# Reshaping a minibinder against a sigma-70 region 4 domain-containing protein

## The starting design

The starting design was a 94-residue minibinder that lay against the helices of its target, an RNA polymerase sigma-70 region 4 domain-containing protein.

Target sequence: MDFRQRLEELHTIGLLMASFEAELKKDRQLCSSLPSALANVEQAHLKRIEELQGQQQAMLDLISKLDNPTYRRLLLERYQNGRGWKEVADLIGYSLSNTYRLHKKALERLENINEQEAS

Starting binder sequence: GLTEDEAEELVKRIANPKVSPRIKENIVDAVAAAVRSGRLDAKKMDERFDELLEDGEADDEVKDLARMFKFLVDPDSPAGKIFGEKLKAAREAQ

Structure prediction before any mutation:
Amino acid sequence: MDFRQRLEELHTIGLLMASFEAELKKDRQLCSSLPSALANVEQAHLKRIEELQGQQQAMLDLISKLDNPTYRRLLLERYQNGRGWKEVADLIGYSLSNTYRLHKKALERLENINEQEAS
Amino acid sequence: GLTEDEAEELVKRIANPKVSPRIKENIVDAVAAAVRSGRLDAKKMDERFDELLEDGEADDEVKDLARMFKFLVDPDSPAGKIFGEKLKAAREAQ
């Protein structure tokens, strides 16, 4: 799976997990008097959440290996929290132009870390 | 849970070739489940998936995912029946 694709999917994964967790909570409320039916529905939702959580955690672990805290925050705000570039720039305290330069450097560093761990 | 704006954003990602097939399937499942549970407006989501089916640039994967949504929400709909026939044919080939 492409490294850039995994990074760009991070926000989507969070939304999907929240959605399946909401469905799990509703199913538990509706099936409180039918424990066997609840067990089957609960297992299906839990399995999907577990798979998505594994994908999410793998990417967050890579980001955590960046030794530059500005790079970590830039990538998390952009890719986990889905923020626009102006908002990212405001949050990290840089101009928009410098934020784009930092983004390129952050991606280069993260890609190198990813390649080292794959070998 | 998904807001309506978040769900529309997710549905747009089904047509994005950079999004993995596994994530696209999860999007269809999550949106269909939320429609069936009443968390999302069925008519609005149906229209978003119709747009995918009617898009002349959509490839077979995108169209199949839109039909999967229709099947999960209403297996008797025209697009739902098309997806159901594919499932039946696949099981008979085993």

All structures and binding outcomes here were computed, and none was measured.

The binder's helix 2 supplied much of the interface. Its Ile23, Asn26 and Ile27 rested against target Leu16, and its Ala30 against target Phe20. Binder Arg22, Asp29 and Arg39 formed salt bridges with target Glu51, Arg48 and Glu23, respectively, and binder Ser37 also hydrogen-bonded to Glu23. Alongside, helix 1 met target Thr12 and Leu15.

Each step edited the template, meaning the best design so far, and was compared with it.

## Helix 2 and the surface around target Glu23

After Ala34Gly, the predicted affinity for the target was lower. Ala34, in helix 2, had only grazed target Glu23, and the variant could not be placed reliably on the target. Glycine loosens helices, so the cost may have come from the binder's own structure.

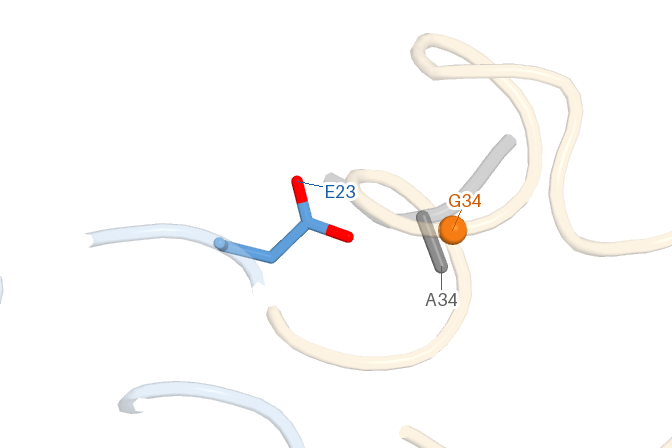
Ala34Gly near target Glu23, with the old side chain in gray, the new one in orange and target residues in blue. Only one of the repeated predictions is pictured each time, with dashes for its possible hydrogen bonds; the text follows the consensus of the predictions, so the two can differ.

Consider Gly1Arg/Ala33Leu, which greatly worsened predicted binding. Gly1, at the binder's tip, had skimmed target Ala18, Ser19 and Ala22, while Ala33 in helix 2 leaned on target Glu23. Both edits added bulk, but no dependable complex emerged to show which mattered.

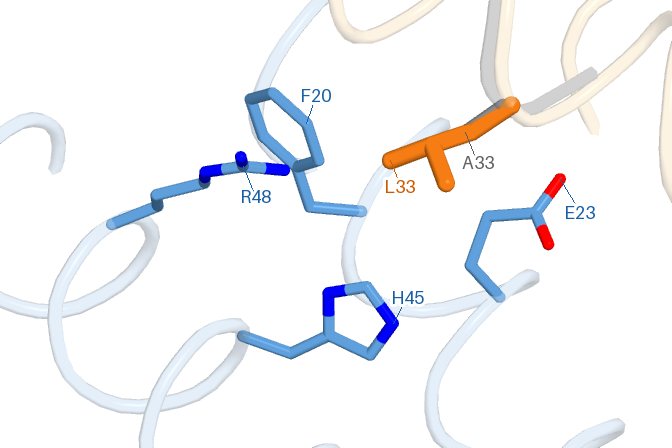
Ala33Leu with target Phe20, Glu23, His45 and Arg48.

Introducing Ala33Leu alone lowered the binder's predicted affinity. Leucine kept the contact with target Glu23 and also reached Phe20 and His45. Touching more of the target did not help, and the contacts did not reveal why.

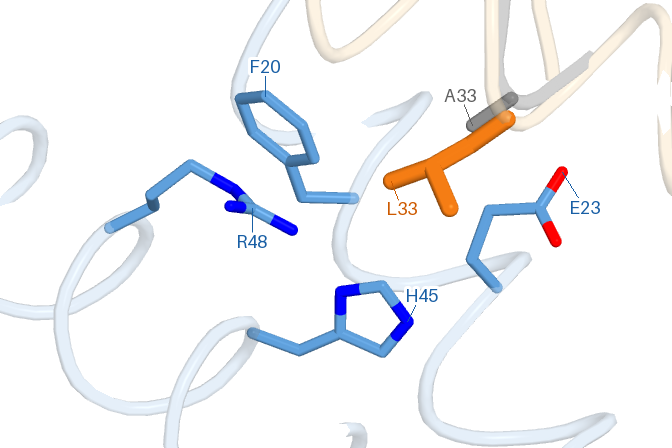
Ala33Leu beside target Phe20, Glu23, His45 and Arg48.

The Arg39Gln variant's predicted engagement with the target remained steady. In the loop after helix 2, glutamine gave up the salt bridge to target Glu23 and merely brushed Glu23 and Lys26. That charge pair seemed dispensable, as exposed ones often are.

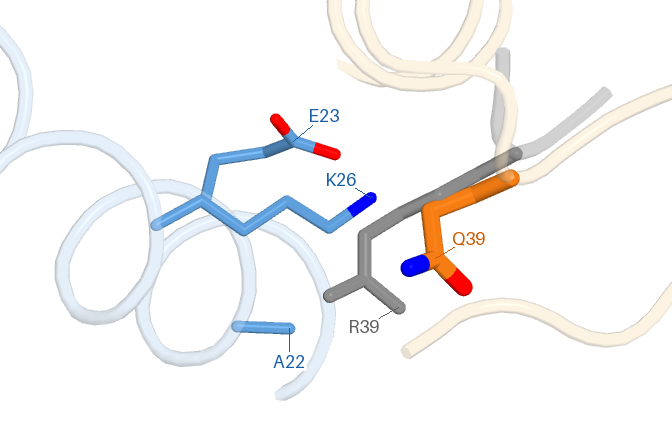
Arg39Gln with target Ala22, Glu23 and Lys26.

The binder bearing Asp29Lys/Ser37Glu was predicted to engage the target far less tightly than the template. Asp29 had paired with target Arg48, and Ser37 had hydrogen-bonded to target Glu23 and Lys26. The variant's placement was uncertain, but each edit could have brought like charges together: lysine near Arg48 and glutamate near Glu23.

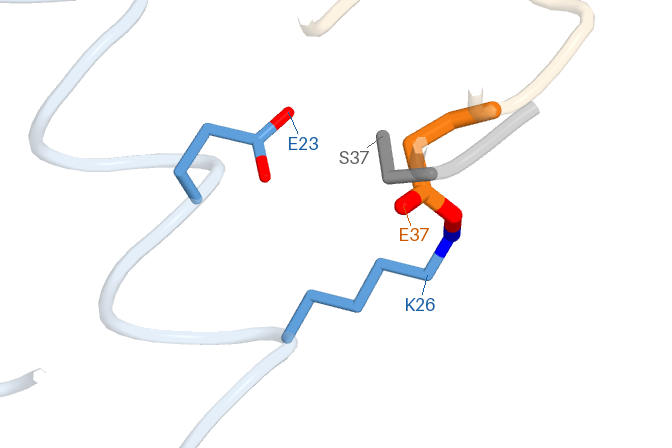
Ser37Glu with target Glu23 and Lys26.

With Ile27Val/Ala33Leu, predicted binding deteriorated, and the model offered no trustworthy arrangement. Valine shortened a side chain that had rested on target Leu16, while leucine enlarged the one beside target Glu23. Because Ala33Leu had already cost something alone, the effect of valine stayed unclear. The starting design remained the template.

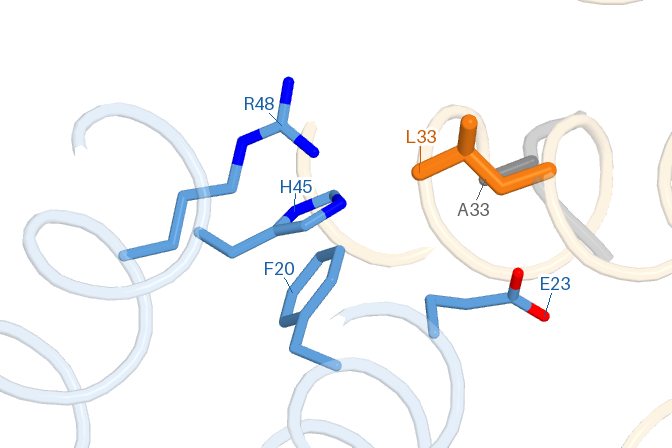
Ala33Leu near target Phe20, Glu23, His45 and Arg48.

## Helix 1, the connecting loop and helix 2

After Arg13Lys/Val19Thr, the predicted affinity was higher, and this variant became the template. In helix 1, Lys13 only grazed target Thr12, to which arginine had hydrogen-bonded. In the loop, Thr19 skimmed target Gln5 and Glu9 just as valine had. Elsewhere, binder Arg22 settled against target Glu51, and binder Ile23 lost its contact with target Ile13. These shifts did not clearly explain the gain or assign it to either edit.

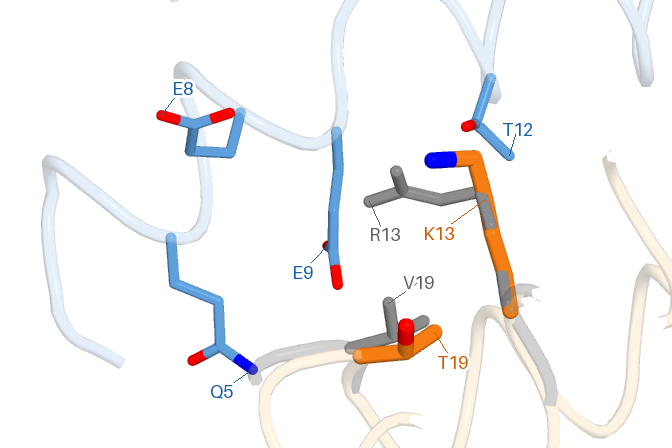
Arg13Lys/Val19Thr with target Gln5, Glu8, Glu9 and Thr12.

Consider Arg22Lys, which left predicted binding about the same. Near the start of helix 2, lysine preserved the salt bridge to target Glu51, though not arginine's close packing against it. Either basic side chain appeared adequate, and the template kept arginine.

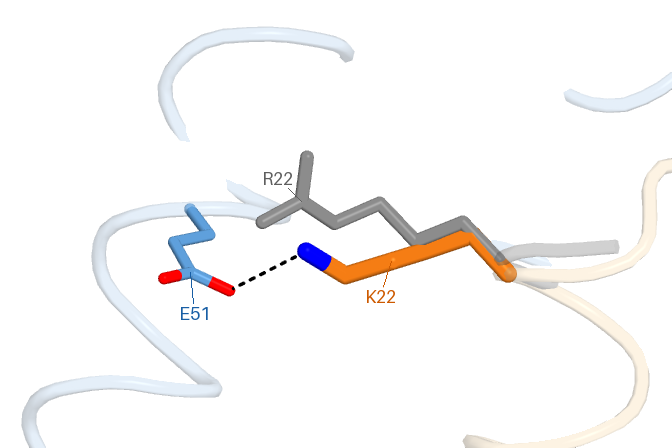
Arg22Lys facing target Glu51.

Introducing Lys18Glu/Ala33Leu kept the predicted affinity roughly level. Loop residue 18 still hydrogen-bonded to target Gln5 through the backbone, a type of bond that can survive a charge reversal. Leu33 touched target Phe20 as well as Glu23, while binder Arg22 eased away from target Glu51. Either the new template or Glu18 might have offset leucine's earlier cost. Neither edit was retained.

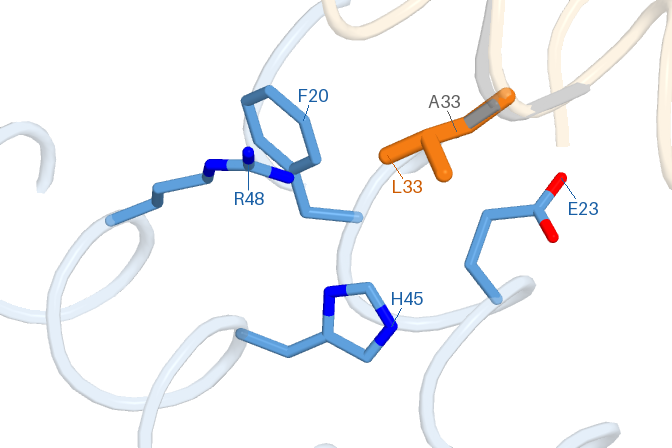
Ala33Leu alongside target Phe20, Glu23, His45 and Arg48.

The Lys13Leu/Arg22Phe variant's predicted engagement intensified, making it the new template. Leu13, like lysine, hardly met target Thr12. Phe22 gave up the salt bridge and lay across target Glu51, Leu52 and Gln55. Binder Ile23 regained target Ile13 and binder Asn26 reached target Arg48, while binder Ala33 slipped off target Glu23. An aromatic ring covering leucine and the aliphatic stems of its neighbours offered a plausible explanation, although neither edit was tested alone.

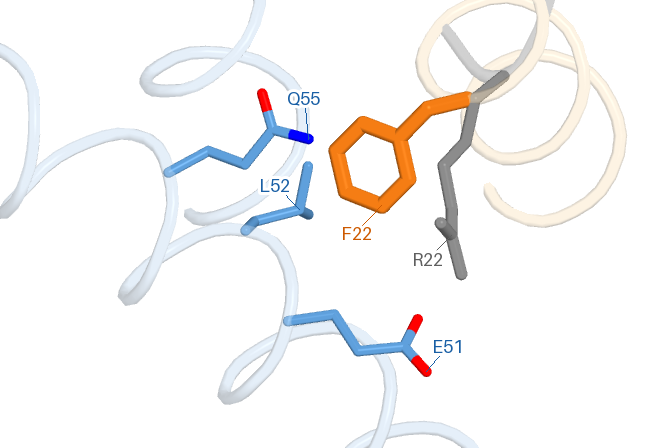
Arg22Phe with target Glu51, Leu52 and Gln55.

## The two ends of helix 2

The binder bearing Ser37Tyr was predicted to engage the target much less tightly than the template. At the far end of helix 2, tyrosine kept the backbone hydrogen bond to target Lys26, reached target Leu30 and hydrogen-bonded to target Asp27. However, it lost serine's hydrogen bond to target Glu23, suggesting that this short polar link was worth more than the extra reach.

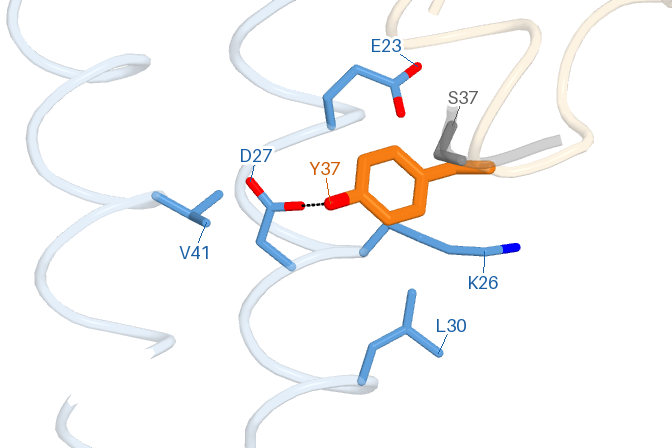
Ser37Tyr with target Glu23, Lys26, Asp27, Leu30 and Val41.

Predicted binding deteriorated sharply after Phe22Leu/Ile23Glu, leaving no credible model of the complex. Leucine removed the ring that had covered target Glu51, Leu52 and Gln55. Glutamate put a charge where isoleucine had nestled against target Glu9 and Ile13. An acid between another acid and a hydrophobic residue was a likely liability, but the two effects could not be separated.

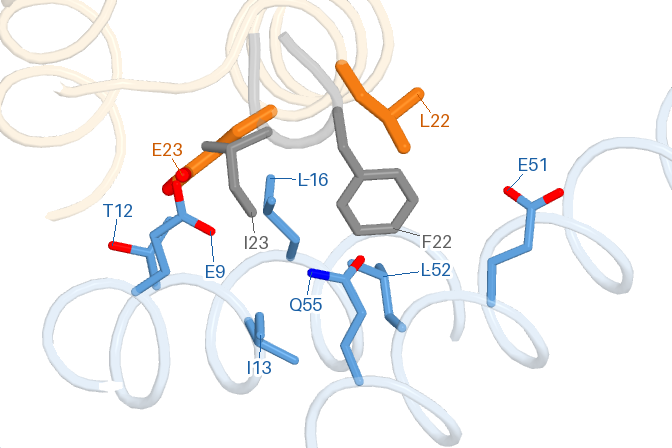
Phe22Leu/Ile23Glu with target Glu9, Thr12, Ile13, Leu16, Glu51, Leu52 and Gln55.

After Ser37Glu alone, the predicted affinity was far lower. Glutamate lost the hydrogen bonds to target Glu23 and Lys26 and sat close to the negative charges of target Glu23 and Asp27. Binder Ala33 regained target Glu23, while binder Asn26 lost target Arg48. Repulsion probably contributed, but since neutral tyrosine also fared badly, the shared problem seemed to be the loss of a small, well-placed hydroxyl side chain. The template kept serine.

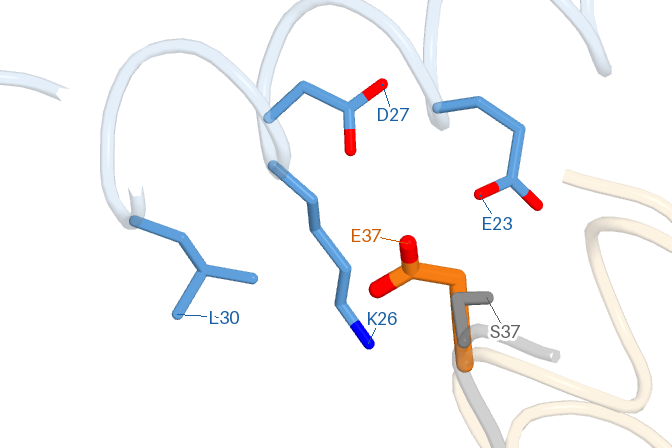
Ser37Glu among target Glu23, Lys26, Asp27 and Leu30.

## The helix 1 edge and the middle of helix 2

Consider Glu6Gln, which left predicted binding essentially unchanged and was not adopted. Both side chains made only glancing contact with target Leu15, so the charge at this helix 1 position apparently mattered little.

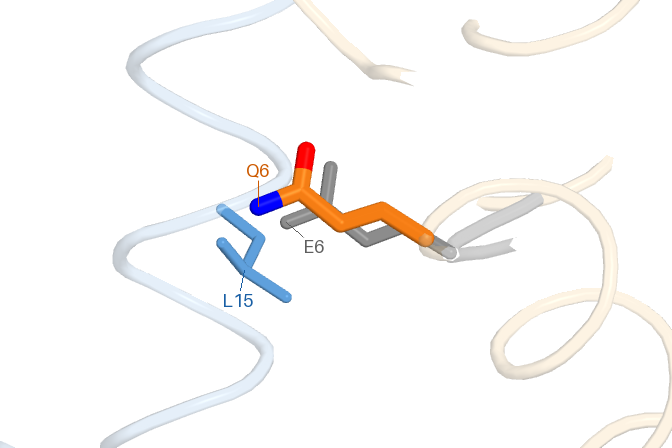
Glu6Gln beside target Leu15.

Introducing Asp29His raised the predicted affinity, and the variant became the template. Aspartate had touched target Phe20 and formed a salt bridge with target Arg48. Histidine lay against both and hydrogen-bonded to Arg48. Nearby, binder Glu25 took up a salt bridge with Arg48, while binder Asn26 traded its packing there for a hydrogen bond and met Phe20. A flat, polar ring seemed to suit these aromatic and basic neighbours, with the charge pairing preserved one helical turn away.

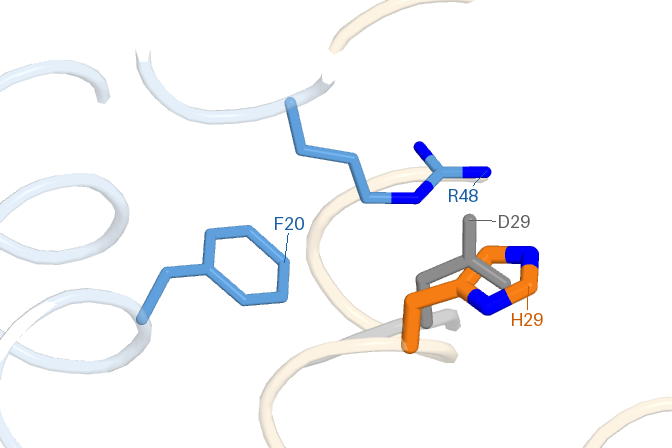
Asp29His with target Phe20 and Arg48.

The Leu2Ser/Ala30Val variant's predicted engagement held steady. Near the binder's tip, Ser2 lost leucine's hold on target Ser19, while Val30 touched Ser19 as well as target Phe20. Target Leu16 gained binder Leu10 and Asn26 but lost Ile27, and target Lys26 exchanged binder Ser37 for Arg39. Gains and losses may have cancelled, and the template stayed as it was.

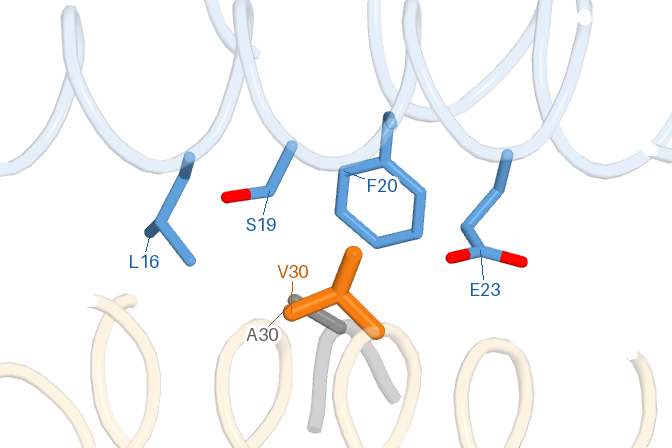
Ala30Val with target Leu16, Ser19, Phe20 and Glu23.

The binder bearing Ala30Gln/Ala34His was predicted to engage the target far less tightly than the template, and its position could not be resolved. Ala30 had sat against target Phe20, and Ala34 at the edge of target Glu23. Larger polar side chains may have crowded this face of helix 2, though either edit could have been responsible.

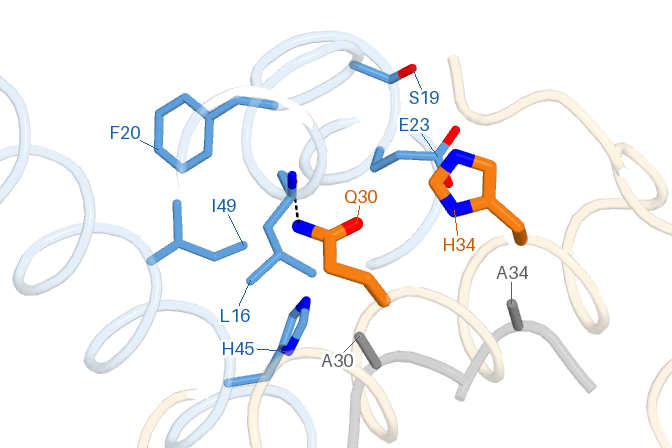
Ala30Gln/Ala34His with target Leu16, Ser19, Phe20, Glu23, His45 and Ile49.

## The resulting design

The best design was the template that arose from Asp29His. It carried Arg13Leu/Val19Thr/Arg22Phe/Asp29His relative to the start, had a confidently modelled interface and was predicted to bind far better.

Final binder sequence: GLTEDEAEELVKLIANPKTSPFIKENIVHAVAAAVRSGRLDAKKMDERFDELLEDGEADDEVKDLARMFKFLVDPDSPAGKIFGEKLKAAREAQ

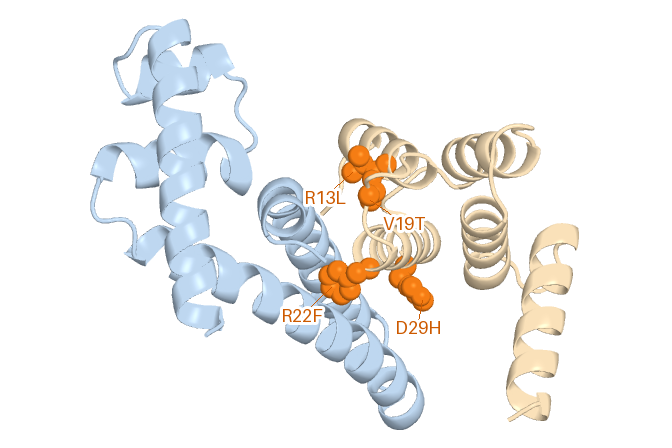
The whole final complex, with the target in pale blue, the binder in pale orange and the side chains that differ from the start as orange spheres.

## What this target wants from a binder

The predictions favored a closely fitted helix 2. Binder Phe22 covered the target's Leu52 patch, although its benefit was seen only together with Leu13. Hydrophobic Ile23 and Ile27 met target Ile13 and Leu16. At binder position 29, histidine was preferred to aspartate against target Phe20 and Arg48, supported by binder Glu25 and Asn26. In the loop, binder Lys18 and Ser20 held hydrogen bonds to target Gln5 and Glu9.

Farther along the binder, the predictions favored small side chains: alanine at 30, 33 and 34, with valine at 30 tolerated in one pairing, and above all serine at 37 to hydrogen-bond with target Glu23. The charges at binder positions 6 and 39 mattered little. The predictions argued against glycine at 34, a bulky or acidic residue at 37 and, less certainly, an acid at 23 or large polar residues at 30 and 34.